Tuning a nanobody against a hemerythrin-like protein

The target, a hemerythrin-like metal-binding protein from Candidatus Sulfopaludibacter sp. SbA4: MITETEKHVIFPWRDAYSVGMPEIDNQHKGLIRLINELQSAMMEGNGKNVLAGIMDDLVRYTESHFAFEEAMMRKRGYSQLAAHSAEHKRLTGQVCELRDKFRGGKVTISMEVMKFLKDWLADHILNRDQAYAKELNGR

The starting binder, a nanobody: EVQLVESGGGLVQAGGSLRLSCVASGITLGYTTHAWYRQPPGNERDWVATIKYEKTTYADSVKGRFTVSRDNAKNTLYLQMNSLEPEDTATYYCWDYIYEIWGQGTLVTVSS

In silico complex, binder last:
Amino acid sequence: MITETEKHVIFPWRDAYSVGMPEIDNQHKGLIRLINELQSAMMEGNGKNVLAGIMDDLVRYTESHFAFEEAMMRKRGYSQLAAHSAEHKRLTGQVCELRDKFRGGKVTISMEVMKFLKDWLADHILNRDQAYAKELNGR
Amino acid sequence: EVQLVESGGGLVQAGGSLRLSCVASGITLGYTTHAWYRQPPGNERDWVATIKYEKTTYADSVKGRFTVSRDNAKNTLYLQMNSLEPEDTATYYCWDYIYEIWGQGTLVTVSS
């Protein structure tokens, strides 16, 4: 049985994260699951190859999700798309740099890294994504 | 665009073996949690096995007979089923935890 064996996760879903768009909410939940899986893998003592693989998954998922969001924002005429896209580039750069530093042995996956990843995603959802939700859902 | 496609099901005699495949497209399976479930005719979908990073777990009814594995080079999840019993007759589904998506299933029929 698939269980919720990771009951003590750093990044639980909160209703406040919803942007009122089910497909985007599901993708945000997917990113949260990836971050929690990285935490679980670290806490369970998995080696560098496993942790690097999950970091690769996180980078790949982030790029796909941001592309999906930007396509949605473009199609619906979101007024701040350019600024939002610039923020996506900055966030993607941060997670890519982290993955590369980890693979290069310059950083370890620690609870500080996990808190950074949680804040990195949660702050974007609560601030930037809520802004497009407010504008687009009000239409 | 994200899909899981199962294959390898069919009719097999009791005591036989069968290997199911689940090919992912639009995503990389990677190291995150994936699982096999099965739905016997007229019944609910039951958990069979999970692979999480390099760790595997199994339902009691299949432990010792079934092995889940993942080949990231082929982006494929496998279920090796040995010592099959008629009670293993079901449609088998693979499942991805991150996207919460299912494949369409592959039917396994185990005859007496």
């Amino acid at each position: 049985m698939i269980t919720e064996t990771e009951k003590h996760v750093i990044f639980p879903w909160r209703d406040a994260y919803s942007v009122g768009m089910p497909e985007i909410d599901n993708q945000h939940k997917g990113l949260i699951r990836l971050i929690n899986e990285l935490q679980s893998a670290m806490m369970e003592g998995n080696g560098k190859n496993v942790l690097a693989g999950i970091m690769d998954d996180l980078v790949r998922y982030t790029e796909s999700h941001f592309a999906f969001e930007e396509a949605m924002m473009r199609k619906r005429g979101y007024s701040q798309l350019a600024a939002h896209s610039a923020e996506h580039k900055r966030l993607t750069g941060q997670v890519c740099e982290l993955r590369d530093k980890f693979r290069g042995g310059k950083v370890t996956i620690s609870m500080e890294v996990m808190k950074f990843l949680k804040d990195w995603l949660a702050d974007h959802i609560l601030n930037r994504d809520q802004a497009y939700a407010k504008e687009l859902n009000g239409r | 665009e994200v899909q899981l496609v199962e294959s390898g099901g069919g009719l097999v005699q009791a005591g036989g073996s069968l290997r199911l495949s689940c090919v992912a497209s639009g995503i990389t399976l990677g190291y995150t949690t994936h699982a096999w479930y099965r739905q016997p005719p007229g019944n609910e979908r039951d958990w069979v096995a999970t692979i999480k990073y390099e760790k595997t777990t199994y339902a009691d009814s299949v432990k010792g007979r079934f092995t889940v594995s993942r080949d990231n080079a082929k982006n494929t999840l496998y279920l090796q089923m040995n010592s099959l019993e008629p009670e293993d007759t079901a449609t088998y589904y693979c499942w991805d935890y991150i996207y919460e998506i299912w494949g369409q299933g592959t039917l396994v029929t185990v005859s007496s």

The site is mostly helical. One target stretch presents Gly30, Arg33, Leu34, Glu37, Ser40, Ala41 and Glu44, another presents Val50, Ile54, Asp57 and Tyr61, and the N-terminus adds Met1 and Ile2. The nanobody's CDR1 reaches Glu37 and Asp57, CDR2 covers Ala41, Glu44 and Val50, and CDR3 lies around Arg33. Numbering is sequential along each chain rather than by an antibody scheme.

Nothing here was measured: every structure and every effect on binding is a prediction. Each mutant is built on the baseline, the best design so far, and compared with it.

We begin in CDR3 with Tyr97Trp, and predicted affinity is lower. The tyrosine rests against the target's Arg33 and Glu37; tryptophan keeps both and also reaches Ile2. Nearby, the binder's Thr33 loses its side-chain hydrogen bond to Glu37 and touches Ile2, while its Tyr53 gains a bond to that glutamate. The bigger ring may disturb the polar arrangement around Glu37 more than the added packing repays.

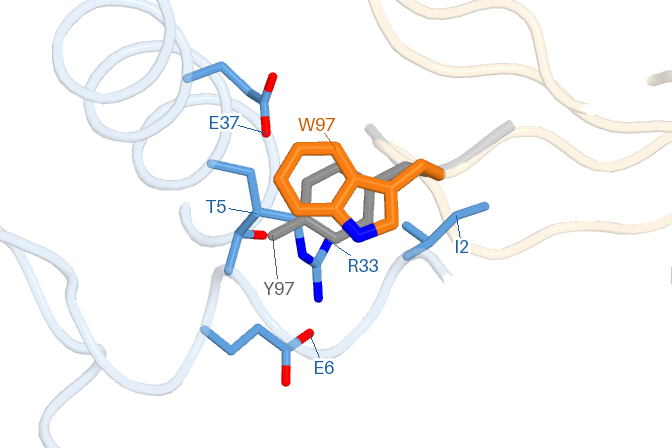
Tyr97Trp, with the old side chain in gray, the new one in orange, and target residues including Ile2, Arg33 and Glu37 in blue. In every panel, a dashed line is a polar contact in that particular model; only those that persist from model to model count as bonds in the text.

With Tyr53Ile in CDR2, predicted affinity is far lower. The tyrosine lies against the target's Glu37, Ala41, Val50 and Ile54 and hydrogen bonds to the backbone of the first two. The mutant has no reliable pose to inspect, but a short, branched side chain probably cannot span this patch as a ring does.

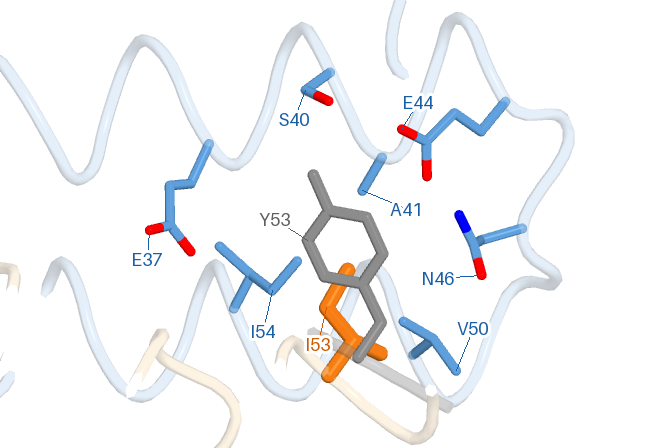
Tyr53Ile beside the target's Glu37, Ala41, Val50 and Ile54.

Ile98Ser, in CDR3, also lowers predicted affinity sharply. Isoleucine nestles among the target's Gly30, Arg33, Leu34 and Tyr61, while its backbone hydrogen bonds to Arg33. A glycine on a helix face leaves room for a partner's side chain, and small, polar serine would presumably leave that space unfilled. The complex cannot be modelled with confidence.

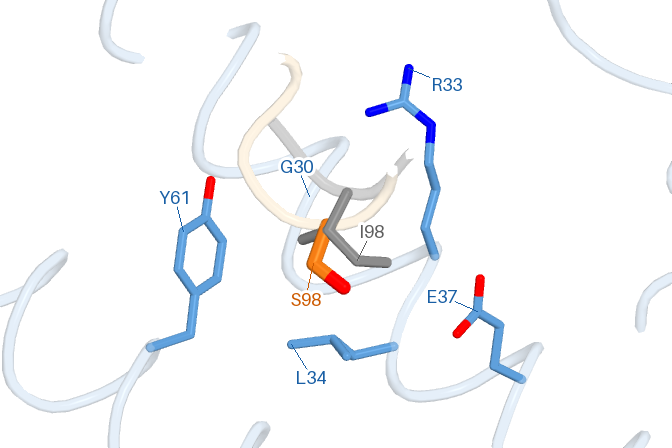
Ile98Ser among the target's Gly30, Arg33, Leu34 and Tyr61.

Pairing Thr33Ile in CDR1 with Ile98Tyr gives lower predicted affinity. The binder's Thr33 holds the target's Glu37 through backbone and side-chain hydrogen bonds; isoleucine makes neither and touches Ile2 instead. Tyr98 keeps the backbone bond and the packing on Arg33 and Leu34, but trades Gly30 and Tyr61 for Glu37. CDR2 changes too: Lys52 gains a salt bridge to Glu37, while Lys55 loses its own to Glu44. Either mutation could be responsible.

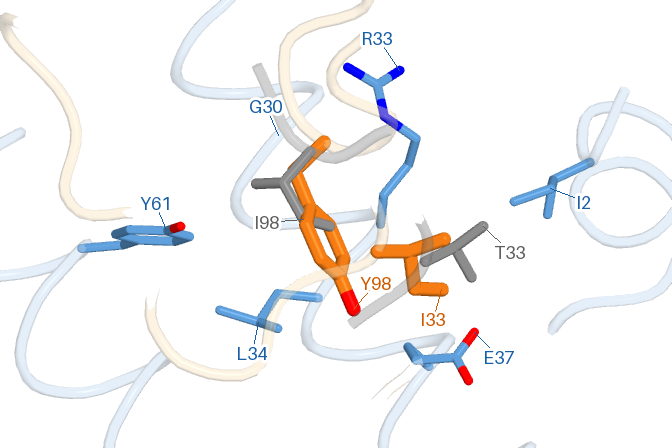
Thr33Ile and Ile98Tyr with the target's Ile2, Arg33, Leu34, Glu37 and Tyr61.

Tyr31Val, in CDR1, leaves predicted affinity about the same. The tyrosine touches the target's Val50 and Gly53, and valine touches Gly53 and Ile54. Both make the backbone hydrogen bond to Asp57. One hydrophobic contact seems to stand in for another, but an even trade is not enough to replace the baseline.

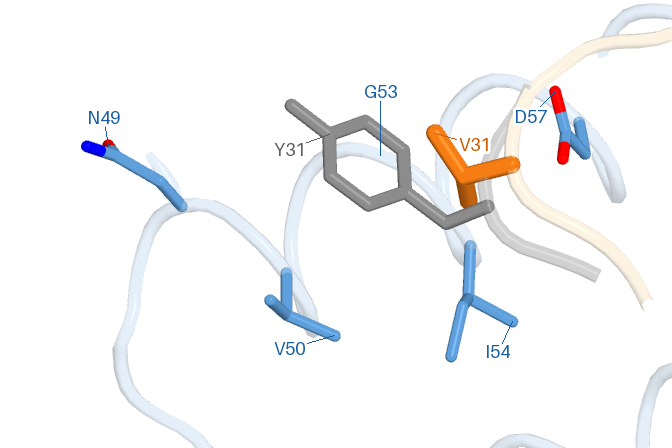
Tyr31Val near the target's Val50, Gly53, Ile54 and Asp57.

For His34Arg in CDR1 together with Tyr99Arg in CDR3, predicted affinity is higher. Binder position 34 has no persistent target contact before or after. Arg99 lies against the target's Tyr61 just as the tyrosine did, and the binder's Tyr97 gains a contact with Glu6. Arginine's flat, charged end can pair well with an aromatic ring, and positive charge may suit a site with several acids. The contacts do not settle the cause or say which mutation helps. Both go into the baseline.

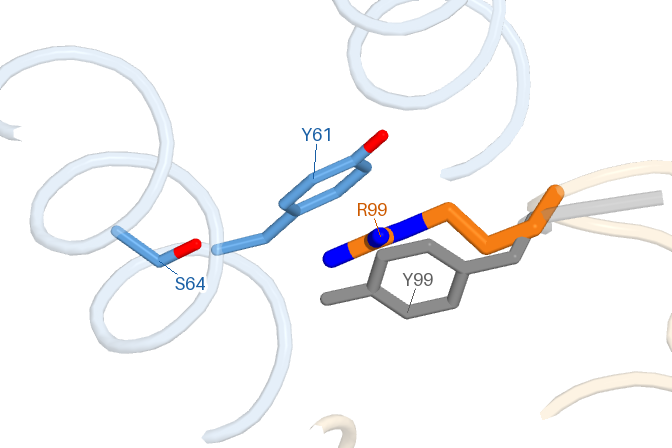
Tyr99Arg beside the target's Tyr61 and Ser64.

Predicted affinity drops with Thr33Ala. Both hydrogen bonds to the target's Glu37 disappear, and alanine finds no lasting contact of its own. The binder's Lys52 and Tyr53 form new polar contacts with the glutamate, apparently without making up the loss, and Tyr97 leaves Glu6. Like the earlier isoleucine, alanine lacks a hydroxyl to offer the carboxylate, which is probably what makes threonine useful here.

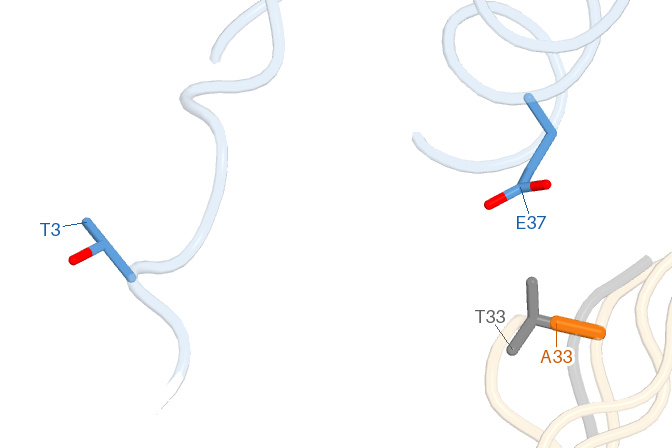
Thr33Ala with the target's Thr3 and Glu37.

Back in CDR3, Ile98Gln makes predicted affinity much lower, and no dependable pose emerges. Glutamine is longer than serine, but it would bring a polar amide to the spot where isoleucine meets the target's Leu34 and Tyr61. Added length alone evidently does not make a polar residue fit.

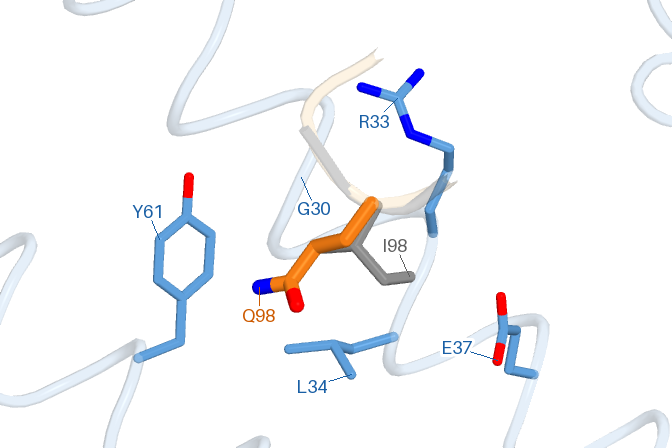
Ile98Gln among the target's Gly30, Arg33, Leu34 and Tyr61.

Ile98Met likewise has far lower predicted affinity, with the binder's placement uncertain. Methionine is hydrophobic and close to isoleucine in volume, but it is unbranched and flexible. Shape therefore seems to matter as well as greasiness, with compact isoleucine fitting over the target's Gly30 better than any replacement tried.

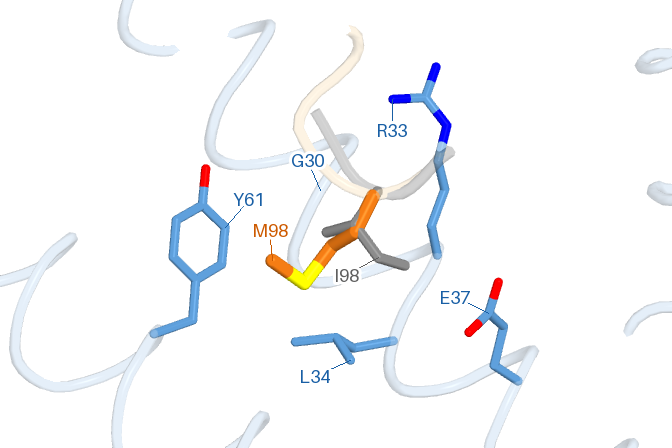
Ile98Met against the target's Gly30, Arg33, Leu34 and Tyr61.

In CDR2, Lys55Ile lowers predicted affinity. The lysine forms a salt bridge with the target's Glu44, which isoleucine only grazes. Other packing goes too: the binder's Tyr53 on Glu37, Glu54 on Val50 and Tyr97 on Glu6. A hydrophobic side chain has little to offer a carboxylate, and the ion pair may also help seat the loop.

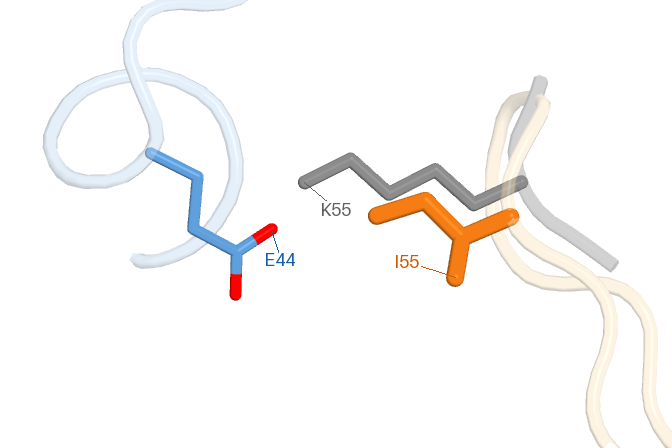
Lys55Ile opposite the target's Glu44.

Next door, Glu54Tyr raises predicted affinity. Old and new side chains both touch the target's Val50, but an aromatic ring is a more natural partner for valine than a charged group is. Removing an acid from the loop that faces Glu44 could also help. The gain comes even though the binder's Tyr53 loses its packing on Glu37 and its bond to that residue's backbone. Tyr54 joins the baseline.

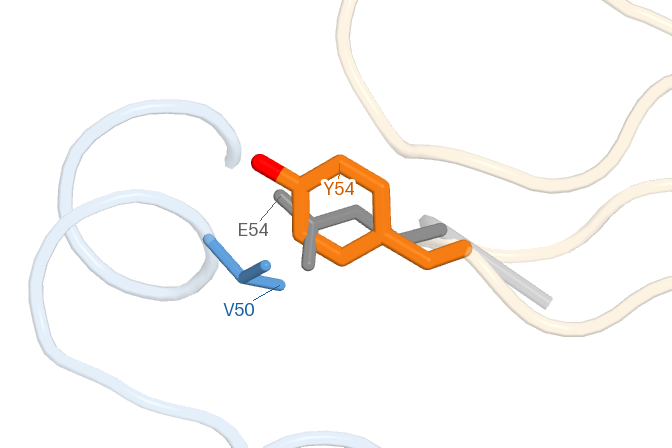
Glu54Tyr beside the target's Val50.

The CDR3 double mutant Trp95Asn and Ile98Met has much lower predicted affinity and no trustworthy pose. In the baseline, Trp95 covers the target's Ile2, and Ile98 occupies its place by Leu34 and Tyr61. Asparagine would be a poor cover for isoleucine, but Ile98Met was already very damaging alone, so this says little about position 95.

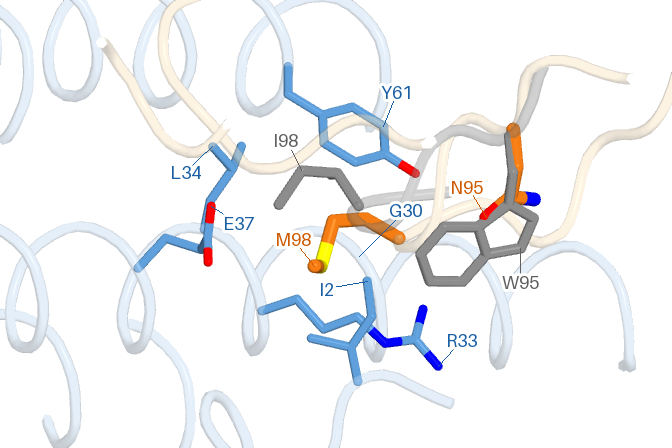
Trp95Asn and Ile98Met, laid onto the earlier design's pose, with the target's Ile2, Gly30, Arg33, Leu34 and Tyr61.

Tyr53Phe gives higher predicted affinity. By now the tyrosine touches the target's Ala41, Asn46, Val50 and Ile54 and hydrogen bonds to the Ala41 backbone. Phenylalanine gives up the bond, keeps that packing and adds Ser40 and Glu44. The binder's Tyr31 also reaches Asn49, and its Lys52 gains a hydrogen bond to Ser40. Read alongside Tyr53Ile, this suggests that the ring is what counts, and that it settles better without the hydroxyl. Phe53 is carried forward.

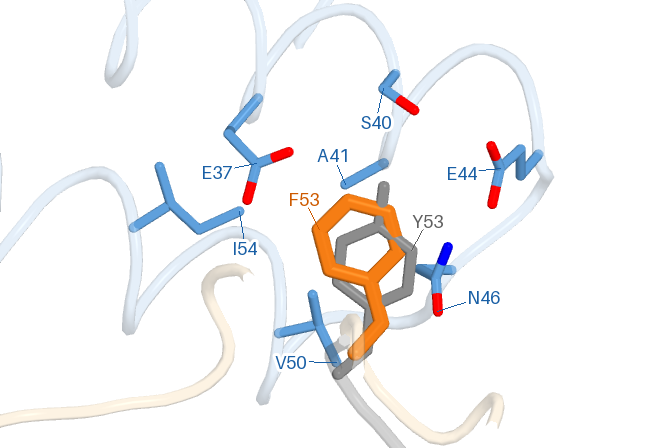
Tyr53Phe among the target's Ser40, Ala41, Glu44, Asn46, Val50 and Ile54.

Predicted affinity is essentially unchanged by Lys52Gln in CDR2. The lysine, originally paired with the target's Glu44, now makes a salt bridge to Glu37 and the bond to Ser40. Glutamine instead lies against Glu37 and hydrogen bonds to it, while the binder's Tyr31 leaves Asn49 and Phe53 leaves Glu44. A neutral donor appears to serve about as well as a charge. The baseline keeps lysine.

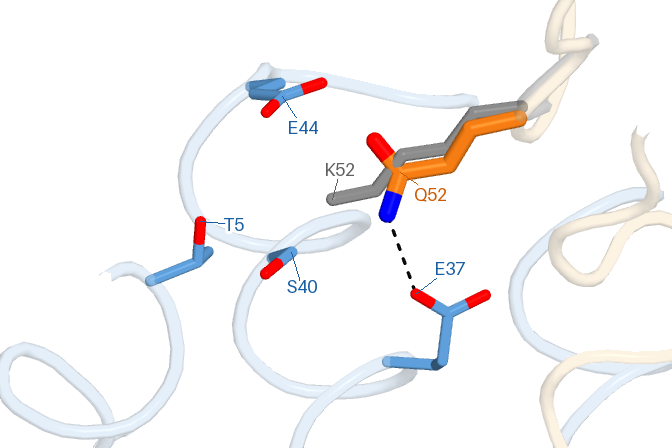
Lys52Gln with the target's Glu37, Ser40 and Glu44.

When Tyr31Ile and Thr33Glu are combined in CDR1, predicted affinity falls steeply. Tyr31 had been resting on the target's Asn49 and Val50, and Thr33 bonding to Glu37; the mutant cannot be placed reliably. Valine was tolerated at 31, so suspicion falls on the new glutamate, which would face a like charge, though neither mutation is tested alone.

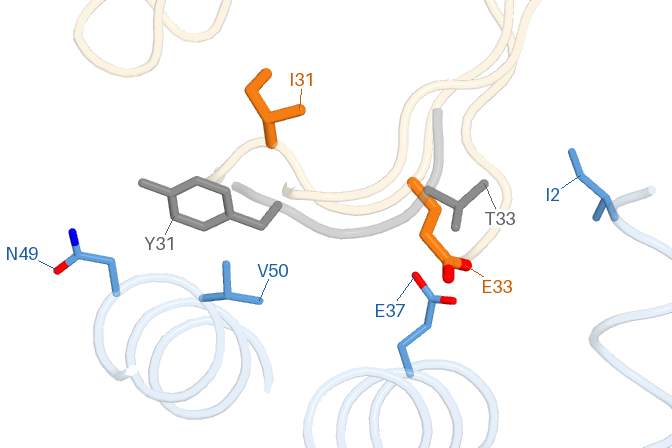
Tyr31Ile and Thr33Glu, laid onto the earlier design's pose, near the target's Glu37, Asn49 and Val50.

Thr32Asn in CDR1 with Lys52Tyr in CDR2 leaves predicted affinity far lower, again without a convincing pose. Thr32 sits against the target's Glu37 and Ile54, and Lys52 bonds to Glu37 and Ser40. Asparagine lacks threonine's methyl group for packing, and a rigid ring may not fit where flexible lysine and glutamine do. The two effects cannot be separated.

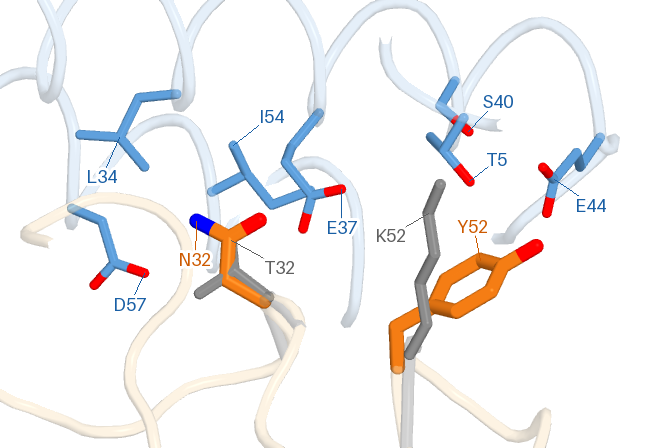
Thr32Asn and Lys52Tyr, laid onto the earlier design's pose, with the target's Glu37, Ser40 and Ile54.

With Phe53His, predicted affinity is much lower. Histidine still touches the target's Ser40, Ala41, Asn46 and Val50, and it hydrogen bonds to Glu44, but it no longer reaches Ile54. The binder's Thr32 also loses Ile54, and Tyr31 loses Asn49. The smaller, more polar ring seems to leave this hydrophobic patch poorly covered, and the new bond does not compensate.

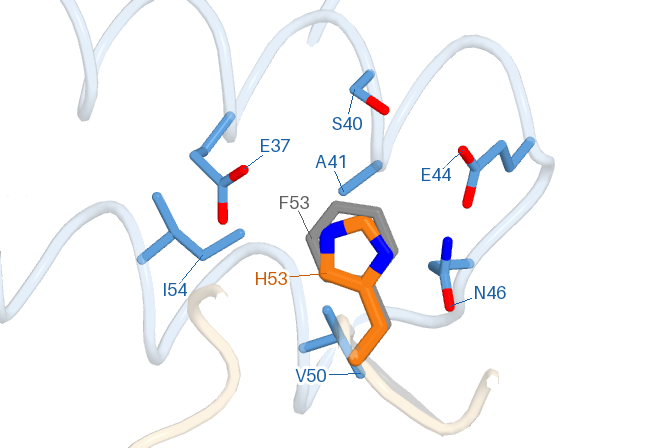
Phe53His among the target's Ser40, Ala41, Glu44, Val50 and Ile54.

The best design overall carries His34Arg, Tyr53Phe, Glu54Tyr and Tyr99Arg. Its interface is modelled with confidence, and its predicted affinity is far higher than that of the starting nanobody.

Its sequence: EVQLVESGGGLVQAGGSLRLSCVASGITLGYTTRAWYRQPPGNERDWVATIKFYKTTYADSVKGRFTVSRDNAKNTLYLQMNSLEPEDTATYYCWDYIREIWGQGTLVTVSS

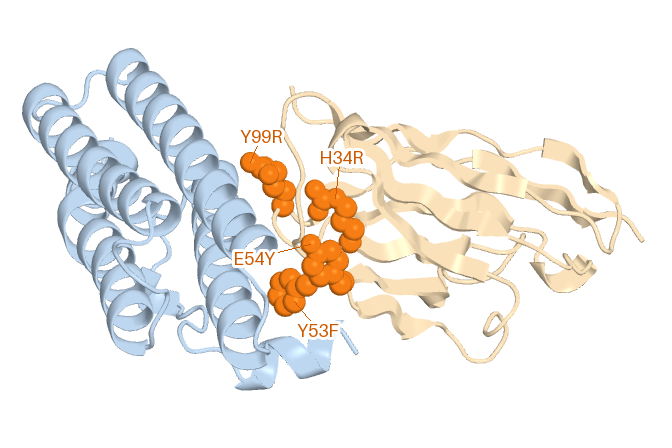
The final complex, with the target in pale blue, the binder in pale orange and the side chains that differ from the start as orange spheres.

The predictions favor two well-fitted hydrophobic anchors on this target. One is isoleucine at binder position 98, against the target's Gly30, Arg33, Leu34 and Tyr61. The other is a large, nonpolar ring at 53, phenylalanine for preference, over Ala41, Val50 and Ile54. Around them, the target's acids are best met by donors or positive charge: threonine at 33 and lysine or glutamine at 52 for Glu37, and lysine at 55 for Glu44. Tyrosine is preferred to glutamate at 54, beside Val50, and the arginines at 34 and 99 are supported only as a pair. Position 31 accepts valine as well as tyrosine. The binder's Trp95 on Ile2 and the salt bridge from its Glu100 to Arg33 persist, but neither is tested alone.

The predictions argue against polar or flexible replacements at 98, isoleucine or histidine at 53, and tryptophan at 97. They also disfavor stripping the polar groups from 33 and 55, and an acid facing the target's Glu37 is probably best avoided.